Mutating an antibody against a PRC-barrel protein

The target is a PRC-barrel domain-containing protein from Erysipelotrichaceae: MRFSEFCTKDVVSVDNGEVLGMPCDLEFDEHYQICILYVMSRPSGMKRLFPWLFHGEERMVRIAQIVRVGKDVILVSTC

The starting antibody Fv, numbered sequentially along each of VH and VL, is: VH: EVQLVESGGGLVQPGGSLRLSCAASGFTISDYAMSWVRQAPGKGLEWVSVIWTDGSTKYADSVKGRFTISRHNSKNTLYLQMNSLRAEDTAVYYCARMFLKSKVWGQGTTVTVSS VL: DIVMTQSPSFLSASVGDRVTITCRASQGIDDFLAWYQQKPGKAPKLLIYAVDVLHSGVPSRFSGSGSGTEFTLTISSLQPEDFATYYCQQSRLNGSFTFGQGTKLEIK

Predicted complex (target, then binder):
């Protein structure tokens, strides 16, 4: 699977249904293993009209938190 | 310890009302999707209602317009207001935290709707 | 509401048998599918969530599979304690939570 396909999926908590956003970046460890997935939420409401001023919030998800990678959704543990 | 305790069940006549309560401990109810599920004697599980973390609510078609789910966050308590009760509403009512990995169920409270 | 249809509604099998219970959703539910076990007089117990993720403490003889609208629960070697009613349940995000009608499993 290419990372661009991974980035098309919503990241959702299995604990409470919170939508964290979509994948935007990766972090590798010193052994070139992926250890962190960066997830960007989308700006909402009026902020969508000013993308040069407002960004989504970036959250870190450790790879170990990923429960399942589905077709449209990546399920993560947040507890 | 994570726990849910239901109360407020009883005997009521058709057309009557009851309010069920569910006291939660060991977690904050506003952080989770919270549900009511019922089971009539000898029958399967039937989902009744959910309140999502953002406060949005959904209801089974069989109870829409008659039942209202709500929560009181400072009391950490979930409620089900049941109006216009019918004989077919007779069941054990469970409070549950049951979205995906969530697995907390109460002991149930019995509602009997009978003349 | 999304209708969940289980098959079979009733199953009789011997200890050691492999049993399969199927669940069909009336529309796509992605991976928002769980399996519950309920014994008489008890609250339901979660077996599997997110289609195939085994809940902590559940024996490895239980497994789940499927995608989209069709899902299965498999017990690879039936044990006497597996006598129960089994439910699939969908919980599509921001929607309803609906159960299948249940499958009663009797052990010979």
């Amino acid at each position: 699977m290419r990372f661009s396909e991974f980035c098309t999926k919503d990241v959702v908590s299995v604990d409470n249904g919170e939508v964290l956003g979509m994948p935007c970046d990766l972090e590798f460890d010193e052994h070139y293993q992926i250890c962190i997935l960066y997830v960007m939420s989308r700006p909402s409401g009026m902020k969508r009209l000013f993308p040069w001023l407002f960004h989504g919030e970036e959250r870190m998800v450790r790879i170990a938190q990923i429960v399942r990678v589905g077709k449209d959704v990546i399920l993560v543990s947040t507890c | 310890e994570v726990q849910l305790v239901e109360s407020g069940g009883g005997l009521v006549q058709p057309g009557g009302s009851l309010r069920l309560s569910c006291a939660a401990s060991g977690f904050t109810i506003s952080d989770y999707a919270m549900s009511w599920v019922r089971q009539a004697p000898g029958k399967g599980l039937e989902w009744v209602s959910v309140i999502w973390t953002d406060g949005s609510t959904k209801y089974a078609d069989s109870v829409k317009g008659r039942f209202t789910i709500s929560r009181h966050n400072s009391k950490n308590t979930l409620y089900l207001q049941m109006n216009s009760l019918r004989a077919e509403d007779t069941a054990v009512y469970y409070c549950a935290r049951m979205f995906l990995k969530s697995k907390v169920w109460g002991q149930g409270t019995t509602v009997t709707v009978s003349s | 509401d999304i209708v969940m249809t289980q098959s079979p509604s009733f199953l009789s099998a011997s200890v050691g048998d492999r049993v399969t219970i199927t669940c069909r959703a009336s529309q796509g539910i992605d991976d928002f599918l769980a399996w519950y076990q309920q014994k008489p007089g008890k609250a339901p117990k979660l077996l599997i969530y997110a289609v195939d993720v085994l809940h902590s403490g559940v024996p490895s003889r239980f497994s789940g599979s499927g995608s989209g609208t069709e899902f299965t629960l498999t017990i690879s070697s039936l044990q006497p304690e597996d006598f129960a009613t089994y439910y699939c349940q969908q919980s599509r995000l921001n929607g309803s939570f609906t159960f299948g009608q249940g499958t009663k499993l009797e052990i010979k």

Every structure here, and every gain, loss or tie in binding, is a computational estimate rather than a measurement.

How would VH Phe99Tyr/Leu100Met with VL Val53Lys change engagement with the target? Predicted engagement is far weaker than for the starting design, which stays the reference, meaning the best design so far. In the reference, VH Phe99 rests against target Val14, Asn16 and Gly17, VH Leu100 against target Val14 and Leu75, and VL Val53 against target Val67. The mutant has no reliable bound structure, perhaps because a hydroxyl and a charge suit these largely nonpolar contacts poorly.

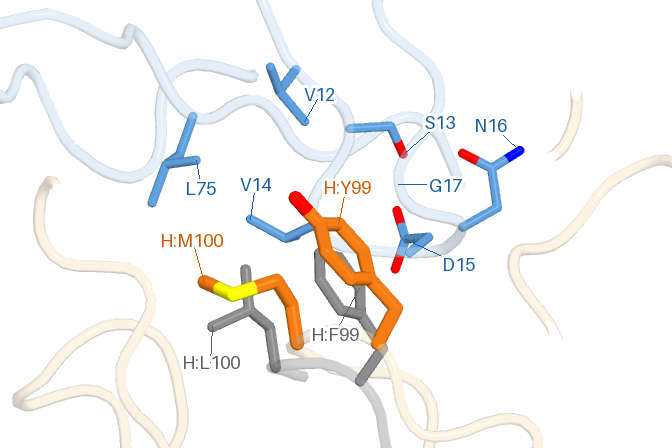
VH Phe99Tyr/Leu100Met near target Val14, Asn16 and Leu75, with old side chains gray, new ones orange and target residues blue. Only one of the repeated predictions is pictured each time, with dashes for its possible hydrogen bonds; the text follows the consensus of the predictions, so the two can differ.

Does VH Ser102Val with VL Asp31Gln/Phe32Trp raise, lower or preserve binding? It sharply lowers predicted binding, leaving the pose uncertain. Valine lacks the hydroxyl that VH Ser102 offers to the backbone of target Asp15, and glutamine cannot keep VL Asp31's salt bridge to target Arg68. Tryptophan may also crowd target Val73 and Leu75, where VL Phe32 sits.

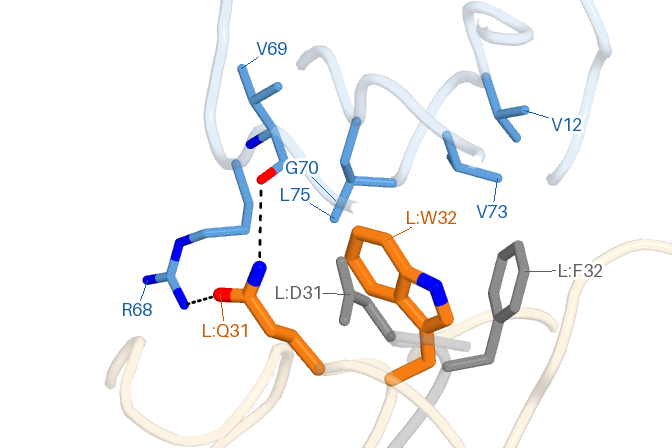
VL Asp31Gln/Phe32Trp beside target Arg68, Val73 and Leu75.

Is VH Tyr32Leu with VL Asp31Pro/Tyr49Arg enhancing, neutral or detrimental for affinity? It is predicted to be strongly detrimental, with no dependable placement. The mutations remove the VH ring lying against target Asp15 and Asn16, the VL framework ring against target Val14, and a salt bridge to target Arg68. Any of these losses could matter.

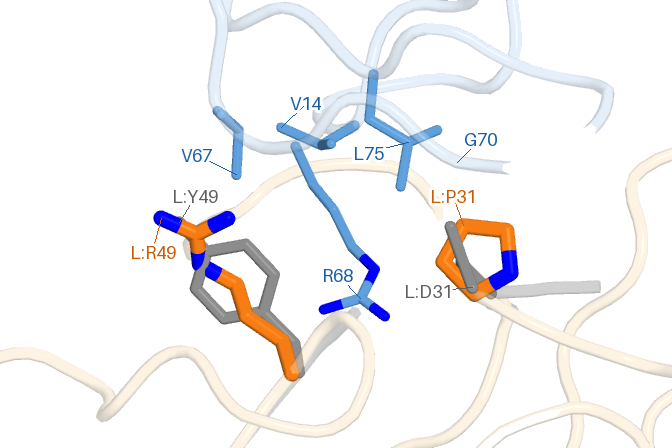
VL Asp31Pro/Tyr49Arg laid onto the reference pose, near target Val14 and Arg68.

Would VH Phe99Tyr/Ser102Thr with VL Phe32Asn strengthen the grip? No, the modelled grip is much weaker, and no clear pose emerges. The VH mutations are conservative, though both add bulk beside the target's Val14 to Gly17 loop. In VL, a small polar amide is probably a poor substitute for a ring against target Val73 and Leu75.

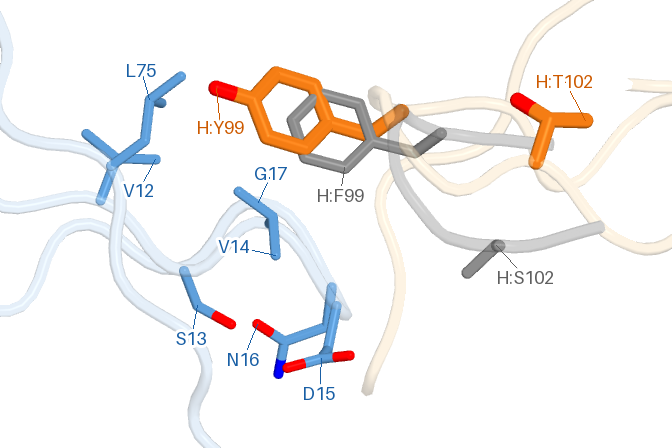
VH Phe99Tyr/Ser102Thr along target Val14 to Gly17.

If the reference acquires VL Ala50Asp/Asp52Tyr, which way would binding move? Far downward, by prediction, with the complex left uncertain. Tyrosine gives up VL Asp52's salt bridge to target Arg68. VL Ala50 only grazes target Arg68 and Leu75, and an aspartate there may pay a price for shedding water beside the leucine.

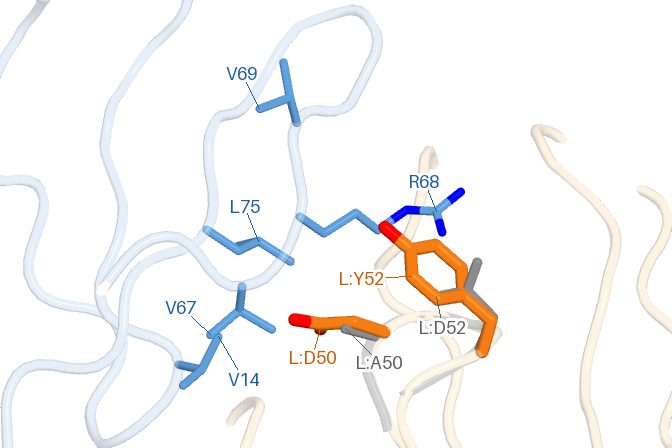
VL Ala50Asp/Asp52Tyr laid onto the reference pose, near target Arg68 and Leu75.

What would VH Asp31Gln/Phe99Val do to engagement? It greatly weakens computed engagement and yields no trustworthy pose. VH Asp31 bonds to target Asn16 through its own backbone, which glutamine could also do. Suspicion therefore falls more on valine, which has less reach than VH Phe99 across the target loop, though the pair is not separated.

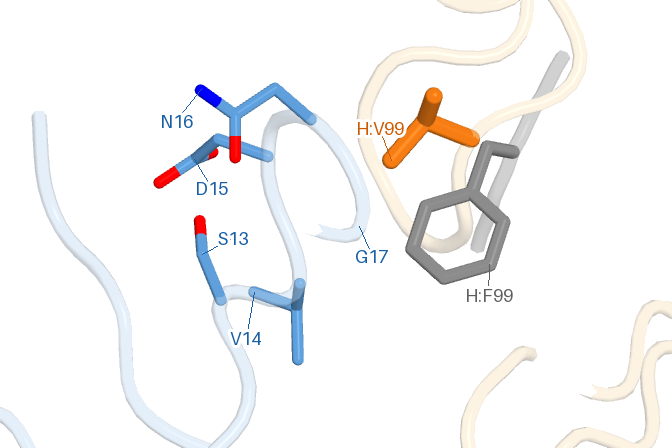
VH Phe99Val facing target Val14, Asn16 and Gly17.

Is binding raised, lowered or preserved by VL Asp31Tyr/Ala50Asp? Predicted binding is lowered a long way, without a convincing bound arrangement. VL Asp31's salt bridge to target Arg68 is removed, and a new carboxylate at VL position 50, close to the same arginine, apparently does not compensate.

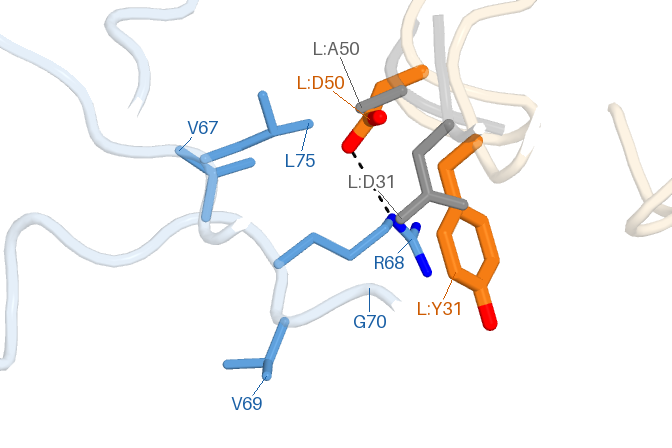
VL Asp31Tyr/Ala50Asp around target Arg68, Gly70 and Leu75.

How should VH Lys101Ser/Ser102Pro with VL Phe97Ile be classed: enhancing, neutral or detrimental? It is highly detrimental to predicted affinity, and the pose is unresolved. VH Lys101 lies against target Val14 and shares a backbone hydrogen bond with it, while VH Ser102 bonds to target Asp15's backbone. Proline removes that serine's hydroxyl and may distort CDR-H3. VL Phe97 has no lasting target contact to lose.

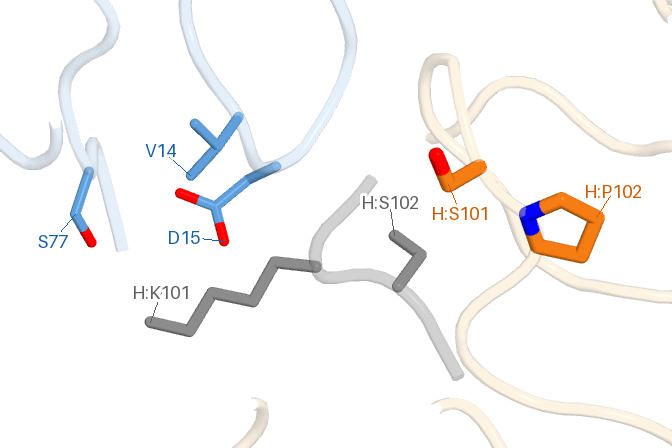
VH Lys101Ser/Ser102Pro laid onto the reference pose, beside target Val14, Asp15 and Ser77.

Would VH Lys101Arg/Lys103Ser with VL Arg92Ser tighten the hold? Yes, predicted binding strengthens, and this mutant becomes the reference. VH Arg101 keeps lysine's contacts with target Val14, while its broad guanidinium group adds a salt bridge to target Asp15 and a hydrogen bond to target Ser77. Elsewhere, VL Ala50's backbone gains a bond to target Arg68, and VH Phe99 slips off target Val14 and Asn16. Arginine is the plausible source of the gain, but the serines could help indirectly despite making no steady contact.

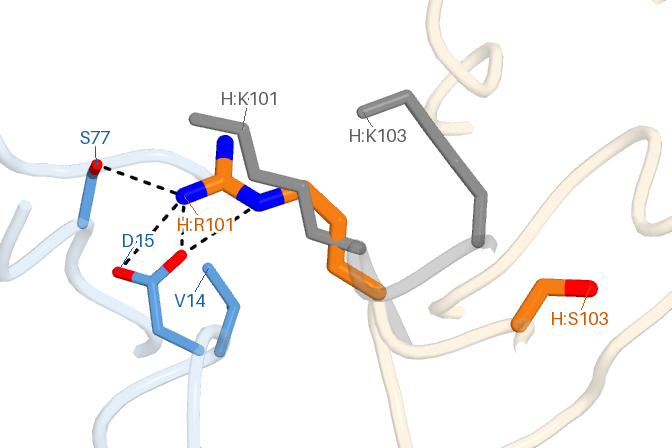
VH Lys101Arg/Lys103Ser with target Val14, Asp15 and Ser77.

If this reference takes on VL Asp30Glu/Asp31Thr/Tyr49Arg, where would binding go? It is expected to fall steeply, and the antibody cannot be placed reliably. Glutamate keeps a negative charge near target Asp72, threonine forfeits a salt bridge to target Arg68, and arginine brings a charge to where a ring meets target Val14.

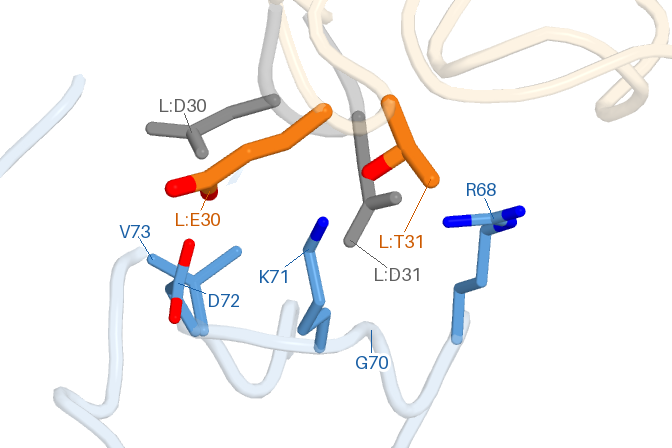
VL Asp30Glu/Asp31Thr laid onto the reference pose, near target Arg68, Lys71 and Asp72.

How would VH Asp31Asn/Ser102Asn with VL Asp31Asn alter engagement? It leaves predicted engagement about the same, so the reference stands. VH Asn31 still only brushes target Asn16, and VH Asn102 preserves the bond to target Asp15's backbone. VL Asn31 trades the salt bridge with target Arg68 for a hydrogen bond, touches target Leu75, and bonds to the target backbone at Val73 instead of Lys71. VL Asp30 gains bonds to the backbone of target Lys71 and Asp72. That salt bridge thus looks replaceable when other contacts form.

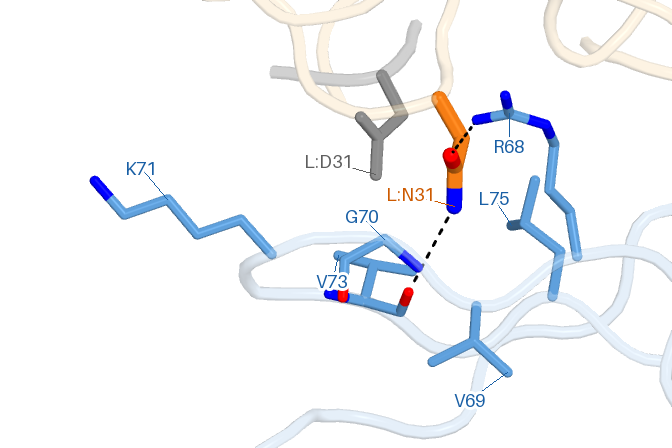
VL Asp31Asn among target Arg68, Val73 and Leu75.

Does VH Tyr32Val/Ser102Tyr with VL Phe32Leu raise, lower or maintain binding? It lowers computed binding drastically, with no settled pose. Smaller side chains replace the rings against target Asp15 and Asn16 on the VH side and target Val73 on the VL side. Tyrosine may also be too long to reproduce VH Ser102's hydrogen bond.

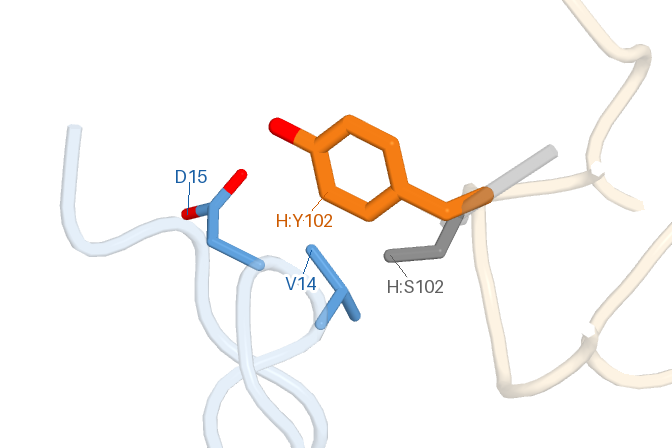
VH Ser102Tyr next to target Val14 and Asp15.

Is the effect of VH Asp31Ser with VL Val53Asn enhancing, neutral or detrimental? It enhances predicted affinity, and both mutations carry forward. VH Ser31 restores a backbone hydrogen bond to target Asn16, and VH Phe99 settles back onto target Val14 and Asn16. VL Asn53 largely gives up valine's contact with target Val67 and Arg68, VL Tyr49 leaves target Val14, and the backbone bond to target Arg68 passes from VL Ala50 to VL Gly66. Better seating on the target loop may outweigh the losses.

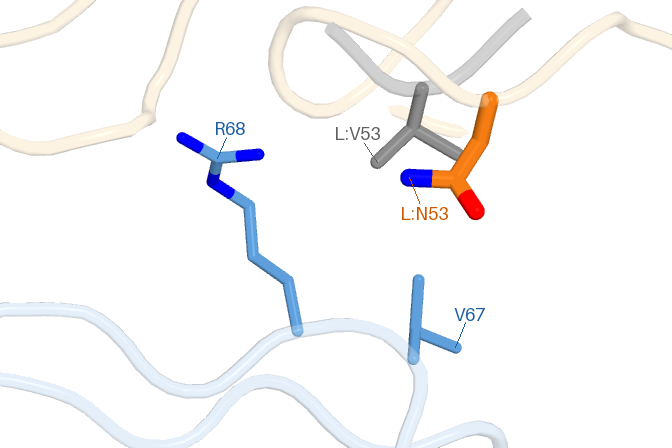
VL Val53Asn beside target Val67 and Arg68.

Would VH Phe99Arg/Arg101Ser with VL Asp31Glu give a firmer grip? No, the predicted grip is far weaker and its geometry unclear. Serine is too short for VH Arg101's links to target Asp15 and Ser77, and a charged chain replaces the VH Phe99 ring against target Val14. Glutamate keeps the VL charge facing target Arg68 but extends it further.

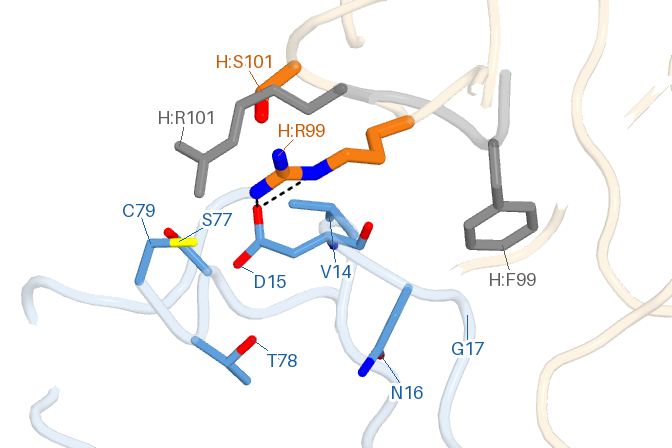
VH Phe99Arg/Arg101Ser near target Val14, Asp15, Asn16 and Ser77.

Suppose the reference acquires VH Lys58Tyr with VL Ser91Ala: which way does binding move? Upward, according to the prediction, making this the new reference. Neither position touches the target consistently before or after, so the contacts do not explain the gain.

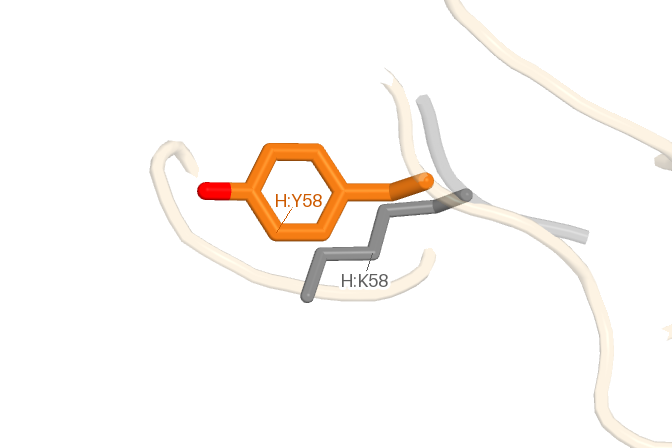
VH Lys58Tyr, with no target residue close enough to draw.

How would VH Phe99Ile with VL Asp31Met change engagement? Modelled engagement weakens greatly. VH Ile99 reaches only target Asn16, losing Val14 and Gly17. VL Met31 drops the salt bridge but spreads over target Arg68, Gly70, Val73 and Leu75. Meanwhile, VL Phe32 loses target Val12 and Leu75, and VL Gly66 loses its bond to target Arg68. Thinner coverage of the target loop is a reasonable suspect, though either mutation could contribute.

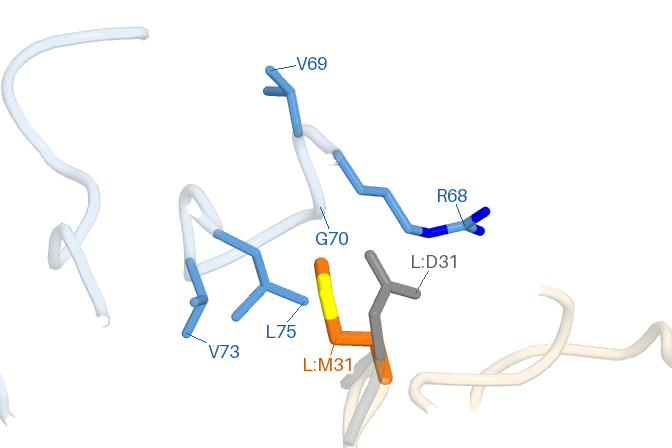
VL Asp31Met with target Arg68, Gly70, Val73 and Leu75.

Does VL Asp31Leu/Gly95Thr/Ser96Pro raise, lower or preserve binding? It raises predicted binding, and the mutations are kept. VL Leu31 exchanges the salt bridge for packing across target Arg68, Val69, Gly70, Val73 and Leu75, a patch with enough hydrocarbon to suit leucine. VH Thr53 now meets target Asn16 and VL Asp30 engages target Lys71, while VL Phe32 and Val51 lose some packing. VL Thr95 and Pro96 make no steady target contact but may reshape CDR-L3, so leucine cannot take sole credit.

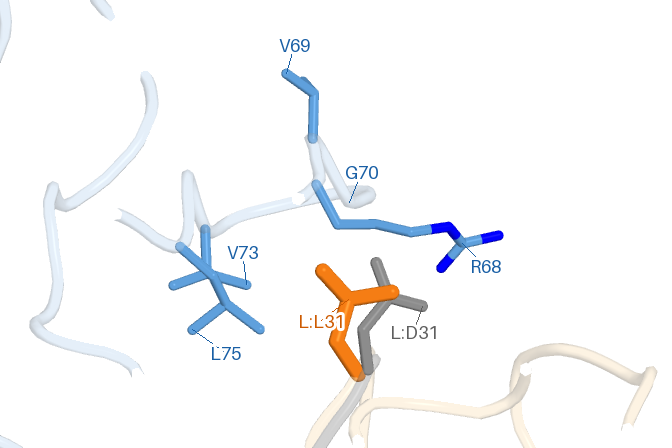
VL Asp31Leu with target Arg68, Val69, Gly70, Val73 and Leu75.

That mutant is the best design overall, with predicted binding far better than at the start and a confidently modelled interface. It carries VH Asp31Ser/Lys58Tyr/Lys101Arg/Lys103Ser and VL Asp31Leu/Val53Asn/Ser91Ala/Arg92Ser/Gly95Thr/Ser96Pro.

Its sequence is: VH: EVQLVESGGGLVQPGGSLRLSCAASGFTISSYAMSWVRQAPGKGLEWVSVIWTDGSTYYADSVKGRFTISRHNSKNTLYLQMNSLRAEDTAVYYCARMFLRSSVWGQGTTVTVSS VL: DIVMTQSPSFLSASVGDRVTITCRASQGIDLFLAWYQQKPGKAPKLLIYAVDNLHSGVPSRFSGSGSGTEFTLTISSLQPEDFATYYCQQASLNTPFTFGQGTKLEIK

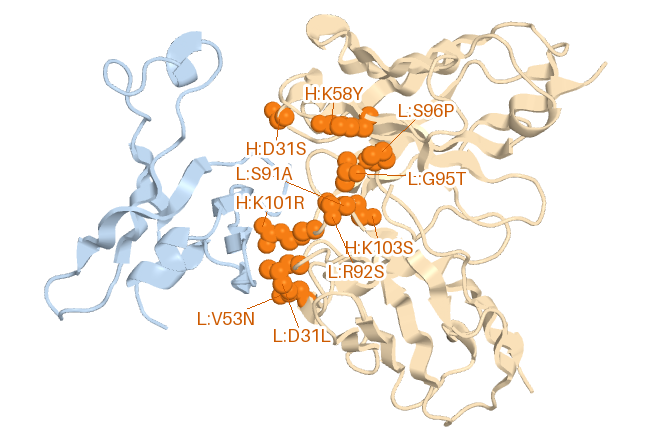
The whole final complex, with the target pale blue, the antibody pale orange and side chains that differ from the start as orange spheres.

The predictions favor a binder that holds two parts of this target. At the target's Val14 to Gly17 loop, they favor phenylalanine at VH 99, nonpolar packing from VH Leu100 and VL Tyr49, and an arginine at VH 101 that reaches target Asp15 and Ser77. VH 102 appears to suit a compact hydrogen-bonding side chain, serine or asparagine.

Across target Arg68 to Leu75, they favor an aspartate at VL 52 to pair with the arginine, phenylalanine at VL 32, and leucine at VL 31, where a charge seems dispensable. They argue against replacing VH Phe99 or VL Phe32, or putting arginine at VL 49 or aspartate at VL 50. Every mutant with one of those changes fares far worse, although each carries other mutations too.